Designing a nanobody against a bacterial universal stress protein

The target is a bacterial universal stress protein, or possibly one domain of it.

Target sequence: MVKYTHILVASDFTDNSGMVIKKAEELAKQMGSHLSLLHVVEPLPGYGYAFVGSAEIELQLVEEAKRQLAKLGKQLNVKDNDQYVEVGPTKIEITRVAEEIGADLIIVGSHGRHGLSNLLGSTANAVIHNADCDVLTVRLKDKI

The binder is a 112-residue nanobody that starts as: EVQLVESGGGLVQAGGSLRLSCVASGINSNLDFAAWYRQPPGNERDWVATIQYIIKAYADSVKGRFTVSRDNAKNTLYLQMNSLEPEDTATYYCWDEEAKIWGQGTLVTVSS

The predicted pose of the binder on its target:
Amino acid sequence: MVKYTHILVASDFTDNSGMVIKKAEELAKQMGSHLSLLHVVEPLPGYGYAFVGSAEIELQLVEEAKRQLAKLGKQLNVKDNDQYVEVGPTKIEITRVAEEIGADLIIVGSHGRHGLSNLLGSTANAVIHNADCDVLTVRLKDKI
Amino acid sequence: EVQLVESGGGLVQAGGSLRLSCVASGINSNLDFAAWYRQPPGNERDWVATIQYIIKAYADSVKGRFTVSRDNAKNTLYLQMNSLEPEDTATYYCWDEEAKIWGQGTLVTVSS
Repeated sequence: MVKYTHILVASDFTDNSGMVIKKAEELAKQMGSHLSLLHVVEPLPGYGYAFVGSAEIELQLVEEAKRQLAKLGKQLNVKDNDQYVEVGPTKIEITRVAEEIGADLIIVGSHGRHGLSNLLGSTANAVIHNADCDVLTVRLKDKI
Repeated sequence: EVQLVESGGGLVQAGGSLRLSCVASGINSNLDFAAWYRQPPGNERDWVATIQYIIKAYADSVKGRFTVSRDNAKNTLYLQMNSLEPEDTATYYCWDEEAKIWGQGTLVTVSS
């Protein structure tokens, strides 16, 4: 009845990201959906004491993210052109990329990178409120 | 409130090794997105290494010698420093991206 044609899954490469990715793969197979992968790099700013060329940090982080995402893409049979590495605030870049590529479902983890006291992480919460498409938050199982 | 406390600095001879630790205390800090910087005597604070979960980046001057890592259970960021050179002499600072805070620093002195 409900059918998604293009699923965007965001991976933060945490131990819990495997559960998020598995859910996305299962849904894409069941519905025959196109699957795209996203990782967002958030470079660390220097506060007045570090005159680091942000380009050098950004280049290394992006290249490492591409390598990690390519491993995941090979595992999921997702082509390089359907893999996205973006630089910026994660909560903004997820919704921006989803809109740009025409995704009709976004899949994220419920706890984000904090994974703690709040039931819904700040990234997942922001994506739910700002996305123009459906959002699936994957609940992390830590007590089974 | 969040605090970062660096430790593990000291005097070491060239070619030696040290492991620095940065322990985060307080709510909402886990050092998943974090960095090490260093400030040589009389100079500005320079970037050393960055970690974002499993993704790591290093300044050219430390690649192959330094390794950044994190112990999630202990809420601790590490910097393993091998093959130390006198040019590595500095106060080393931990930075938490999410909390937007610095630690107080730990002094490393590498003797010739």

The site combines a helical stretch of the target from E56 to Q68, a strand carrying H39 to V41, and loops that include F13, E42 to P45, and R113. Numbering runs sequentially along each chain and follows no antibody scheme. Every structure and every effect on binding described here comes from computation, not from an experiment.

1. Binder F33 rests against target E42 and R113, while binder Q52 hydrogen-bonds to the backbone of target E42. Does a candidate with F33→P and Q52→R still hold the target as well as before? Result: Yes, about as well in the prediction, and the starting design remains the incumbent. Proline makes no steady contact, while arginine keeps the hydrogen bond and reaches target L61, so losses and gains may cancel.

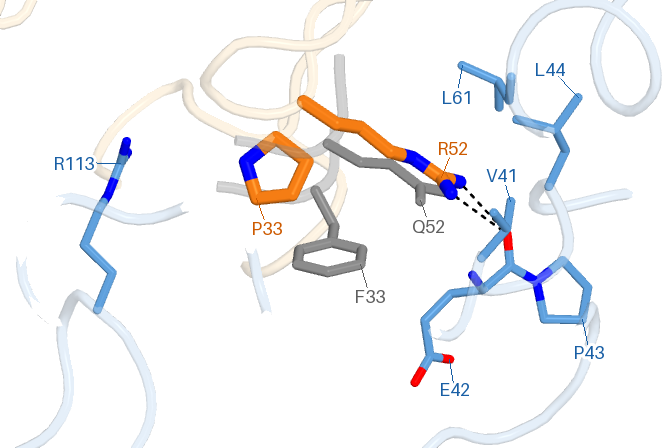
Q52→R and F33→P near target E42, L61 and R113, with old side chains gray, new ones orange and target residues blue. Dashes in these pictures mark polar contacts in a single prediction; the text goes by what most predictions agree on, which may be fewer bonds.

2. Binder I55 sits among target F13, H39, L61, E64 and A65, and binder K100 touches target Y47. Do I55→Y and K100→F improve recognition? Result: No, predicted recognition worsens greatly. The candidate cannot be placed reliably on the target, so its contacts are unknown. Tyrosine may be too large for the pocket, although either edit could be responsible.

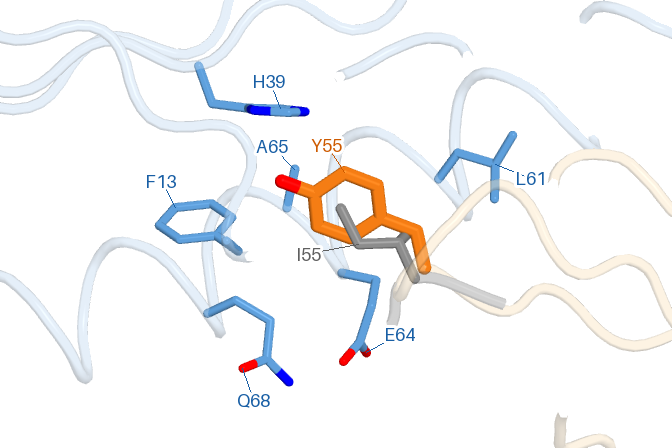
I55→Y among target F13, H39, L61, E64 and A65.

3. Binder T50 only grazes target L44, I57 and L61. Binder Y53 lies against target D12, T14 and R113, hydrogen-bonding to that arginine's backbone. What is the likely effect of T50→V with Y53→V? Result: A predicted gain in binding, and this candidate becomes the incumbent. Binder V50 and A57 now meet target I57, while V53 keeps only target T14. Better nonpolar packing may outweigh the lost tyrosine contacts, but neither edit is tested alone.

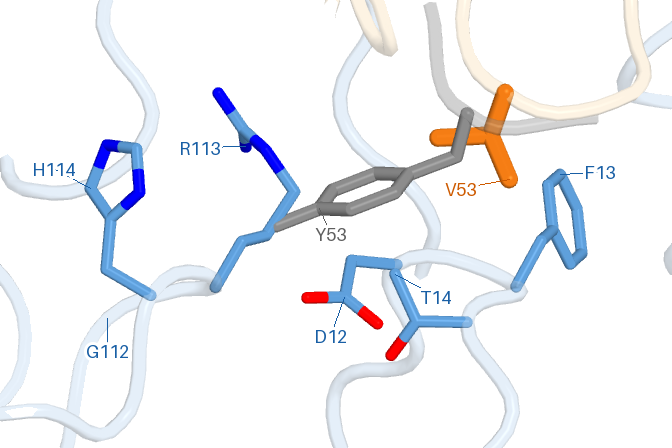
Y53→V beside target D12, F13, T14 and R113.

4. Binder V50 leans on target I57. Does the V50→P candidate hold on as well as the incumbent? Result: No, it is predicted to hold on far less well. Proline still touches target I57, and the small contact changes elsewhere do not explain the drop. Its ring removes a backbone hydrogen-bond donor and may distort the strand leading into CDR2.

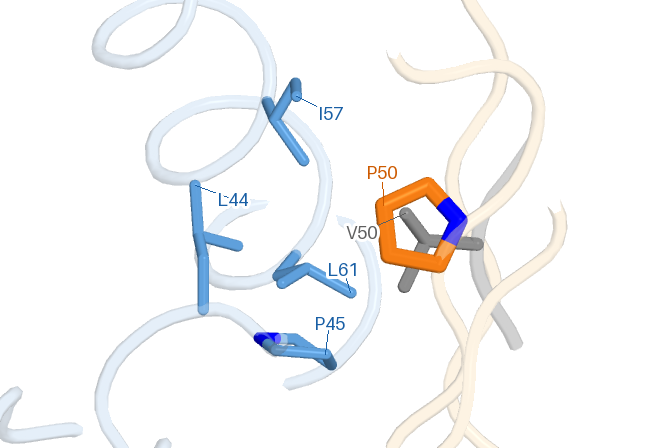
V50→P near target L44, I57 and L61.

5. In the incumbent, binder I55 contacts target F13, L61, E64 and A65. Does I55→L improve recognition? Result: Yes, computed recognition improves, and the edit is carried forward. Leucine trades target L61 for H39 and keeps the other contacts, while binder D32 gains a salt bridge to target R113. Leucine matches isoleucine in size but branches farther from the backbone, which probably suits this pocket's shape.

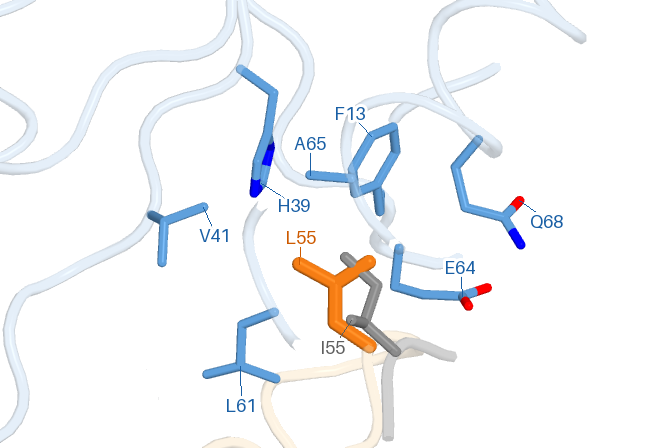
I55→L among target F13, H39, L61, E64 and A65.

6. Binder V50 touches target I57, and binder Q52 meets target L61 as well as bonding to the backbone of target E42. What is the likely effect of V50→T with Q52→G? Result: A large predicted loss in binding. No dependable bound arrangement emerges. The starting design accommodates threonine at 50, so suspicion falls on glycine, which removes a side chain and may loosen the loop, though its effect is not isolated.

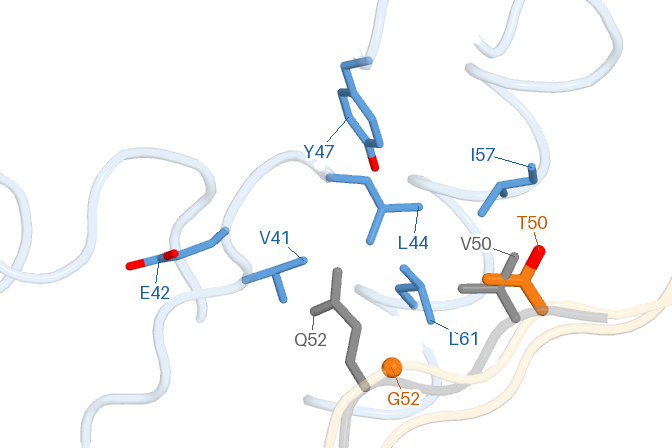
V50→T and Q52→G near target E42, I57 and L61.

7. Binder D32 forms a salt bridge with target R113, and the backbone of binder Y58 hydrogen-bonds to target Q60. With D32→L and Y58→T, does the nanobody hold on as well? Result: Yes, modelled binding is about the same, and the incumbent stays. Leucine lies against target R113, perhaps making up for the salt bridge. Threonine keeps the backbone bond, which needs no aromatic ring.

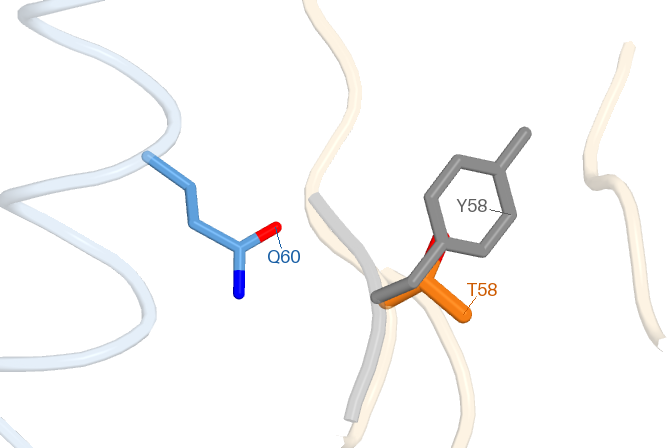
Y58→T next to target Q60.

8. Binder E98, in CDR3, also pairs its charge with target R113. Does E98→P improve recognition? Result: No, predicted recognition is essentially unaffected, and the edit is not kept. Proline finds no lasting contact, and binder D32 loses its salt bridge too. These charge pairs seem to contribute little, possibly because water competes for them.

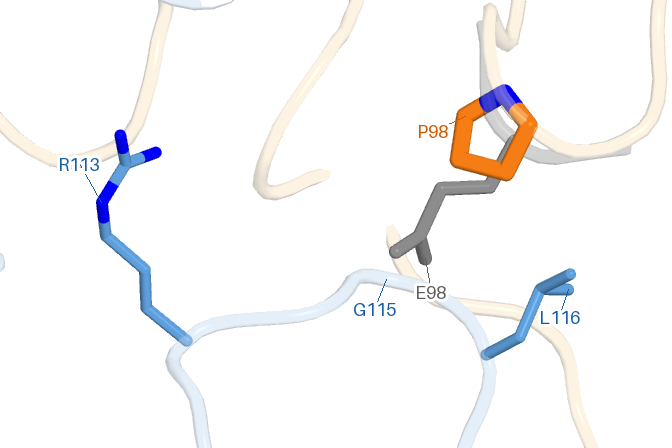
E98→P near target R113, G115 and L116.

9. The incumbent retains D32, paired with target R113, and Y58, bonded through its backbone to target Q60. What is the likely effect of D32→R with Y58→W? Result: A computed loss in binding. Tryptophan preserves the backbone bond, while arginine only brushes target T14 and R113. Bringing two positive charges together may be the cost, though the bulk of tryptophan cannot be excluded.

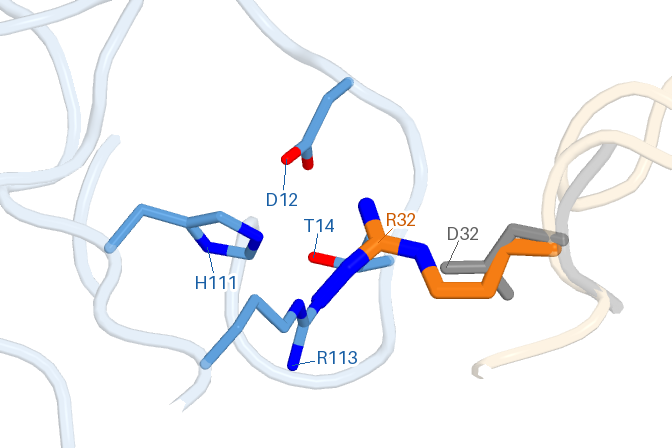
D32→R near target D12, T14 and R113.

10. Binder I54 nestles against target F13 and Q68, while binder D32 bridges to target R113. Does a candidate with D32→S and I54→Y hold on as well? Result: No, it is expected to hold on less well. Serine has no stable partner, and tyrosine keeps target F13 but exchanges Q68 for T14. Since candidates 7 and 8 tolerate losing the D32 bridge, a poor fit of the larger ring is plausible but unproven.

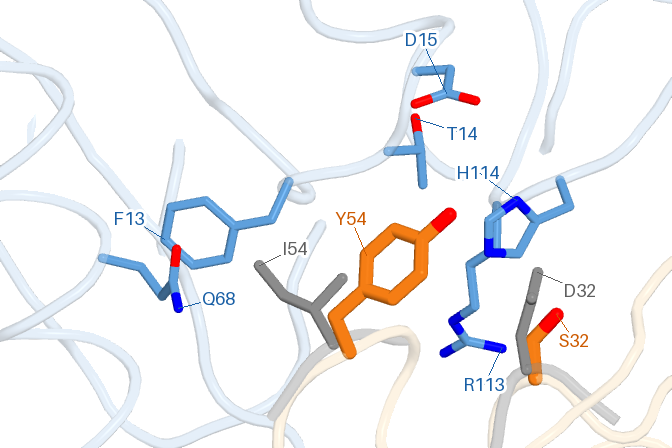
I54→Y and D32→S near target F13, T14, Q68 and R113.

11. Binder Y58 engages target Q60 through its main chain. Does Y58→I on its own improve recognition? Result: No, modelled recognition hardly changes, so tyrosine stays. Isoleucine makes the same hydrogen bond, as threonine and tryptophan do, suggesting that the backbone does this position's work at the interface.

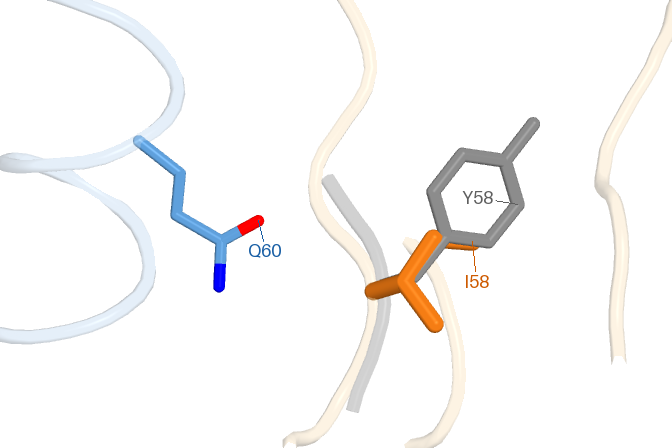
Y58→I next to target Q60.

12. Binder A57 tucks against I57, Q60 and L61 on the target helix. What is the likely effect of A57→S? Result: A predicted loss in binding. Serine keeps those contacts and even adds a hydrogen bond to target Q60. That bond probably fails to repay the cost of stripping water from a hydroxyl placed beside nonpolar side chains.

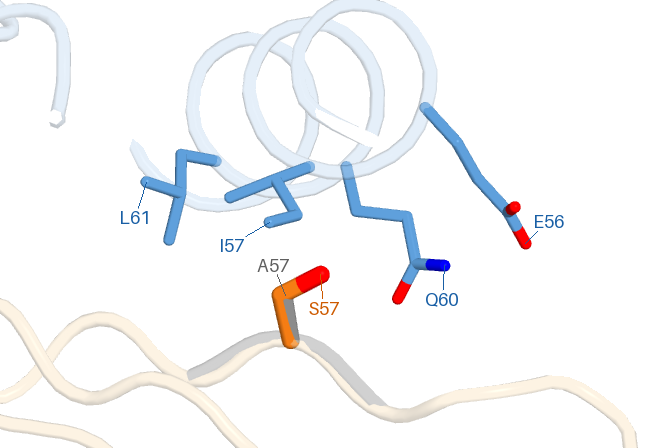
A57→S against target I57, Q60 and L61.

13. Binder F33 rests on target E42, and binder E98 pairs with target R113. With F33→M and E98→R, does the nanobody hold on as well? Result: Yes, about as well by computation, and the incumbent is unchanged. Methionine takes over the contact with target E42, arginine finds no steady partner, and both salt bridges to target R113 vanish. Again they appear dispensable.

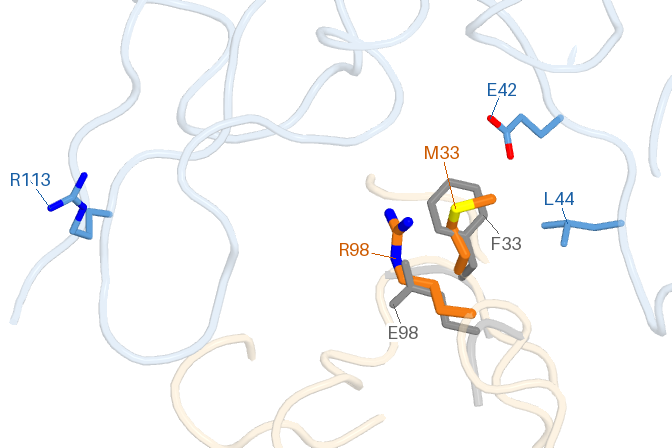
F33→M and E98→R near target E42, L44 and R113.

14. Binder L55 fills the space by target F13, H39, E64 and A65, while binder E98 bridges to target R113. Do L55→N and E98→R improve recognition? Result: No, predicted recognition worsens. Asparagine hydrogen-bonds to target H39 but leaves F13, and arginine pairs with target E42. Binder V50 and A57 also lose target I57. As E98→R is tolerated in candidate 13, a polar residue in the leucine's pocket is the likelier cause.

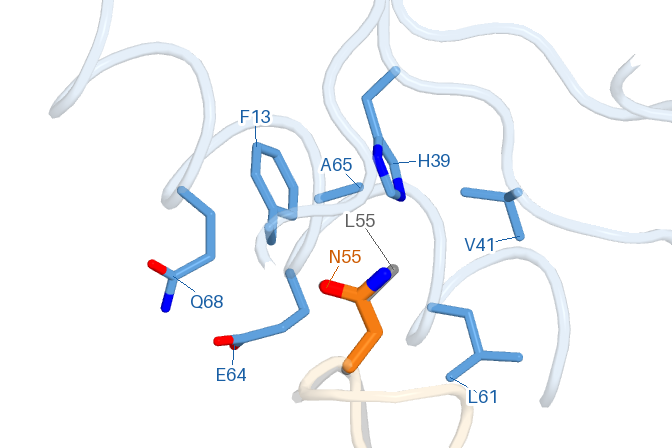
L55→N among target F13, H39, E64 and A65.

15. Binder A57 meets target I57, Q60 and L61 with just a methyl side chain. What is the likely effect of A57→Y? Result: A large loss in computed binding. The model gives no trustworthy placement from which to read contacts. There is probably no room for an aromatic ring so close to the helix.

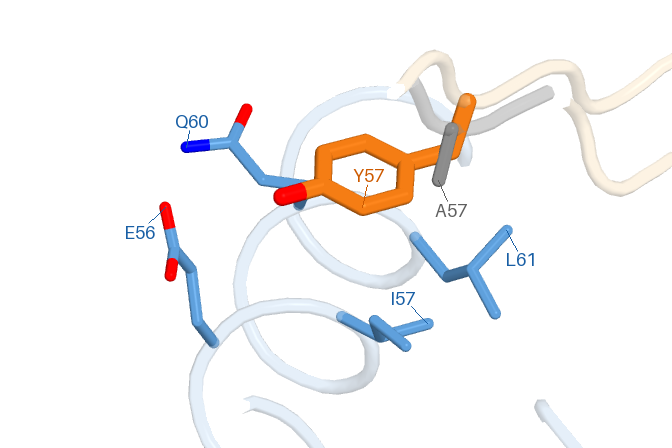
A57→Y near target E56, I57, Q60 and L61.

16. Binder K56 only skims target Q60, L61 and E64, and binder E97 touches target P45. Does a candidate with K56→P and E97→F hold on as well? Result: Yes, and it is predicted to hold on better, becoming the incumbent. Proline settles against target E64, and phenylalanine covers target L44 and P45. Binder F33 also reaches target L44, and binder N30 regains a hydrogen bond to the backbone of target R113. A stiffer CDR2, better nonpolar coverage or both may explain the gain.

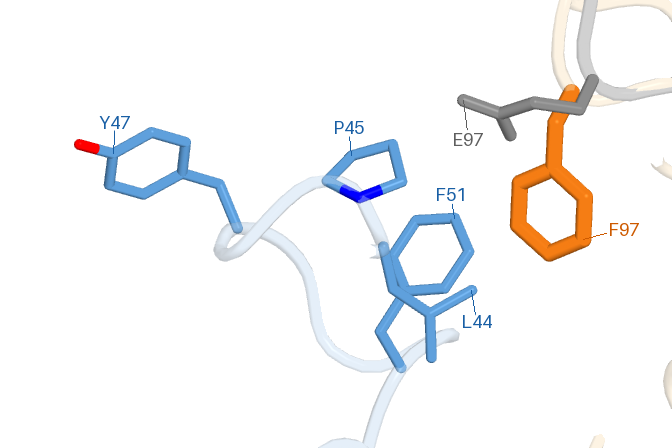
E97→F near target L44, P45, Y47 and F51.

The best design overall is candidate 16, which carries T50→V, Y53→V, I55→L, K56→P and E97→F. It is predicted to bind far better than the start, with a confidently modelled interface.

Final sequence: EVQLVESGGGLVQAGGSLRLSCVASGINSNLDFAAWYRQPPGNERDWVAVIQVILPAYADSVKGRFTVSRDNAKNTLYLQMNSLEPEDTATYYCWDFEAKIWGQGTLVTVSS

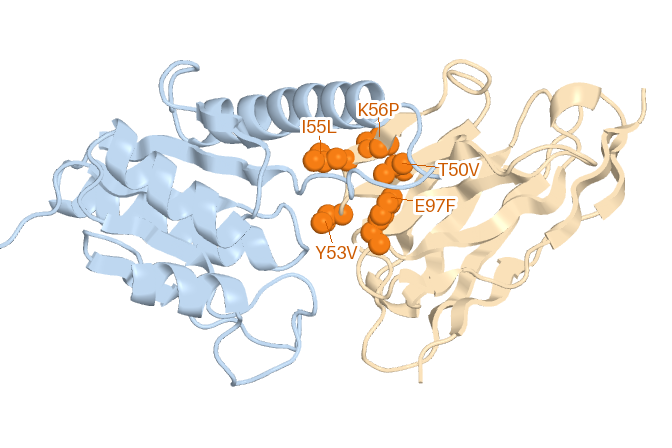
The whole final complex, with the target pale blue, the binder pale orange and side chains that differ from the start as orange spheres.

The predictions favor an interface carried by CDR2 and built mostly from modest nonpolar side chains. Binder V50 and a small A57 meet target I57, binder V53, I54 and L55 gather around target F13, and binder L55 and P56 touch target E64. From CDR3, F97 covers target L44 and P45. Of the retained edits, only leucine at 55 is supported on its own, since the others arrive in pairs.

The favored design also keeps hydrogen bonds from binder Q52 to the backbone of target E42, and from the binder's backbone at 58 to target Q60. Salt bridges to target R113 seem optional. On the binder, the predictions argue against proline at 50 and against a polar or bulky residue at 57. Less directly, through paired edits, they discourage arginine at 32, glycine at 52, tyrosine at 54 or 55, and asparagine at 55. At this site, they favor a snug nonpolar fit over an extra hydrogen bond.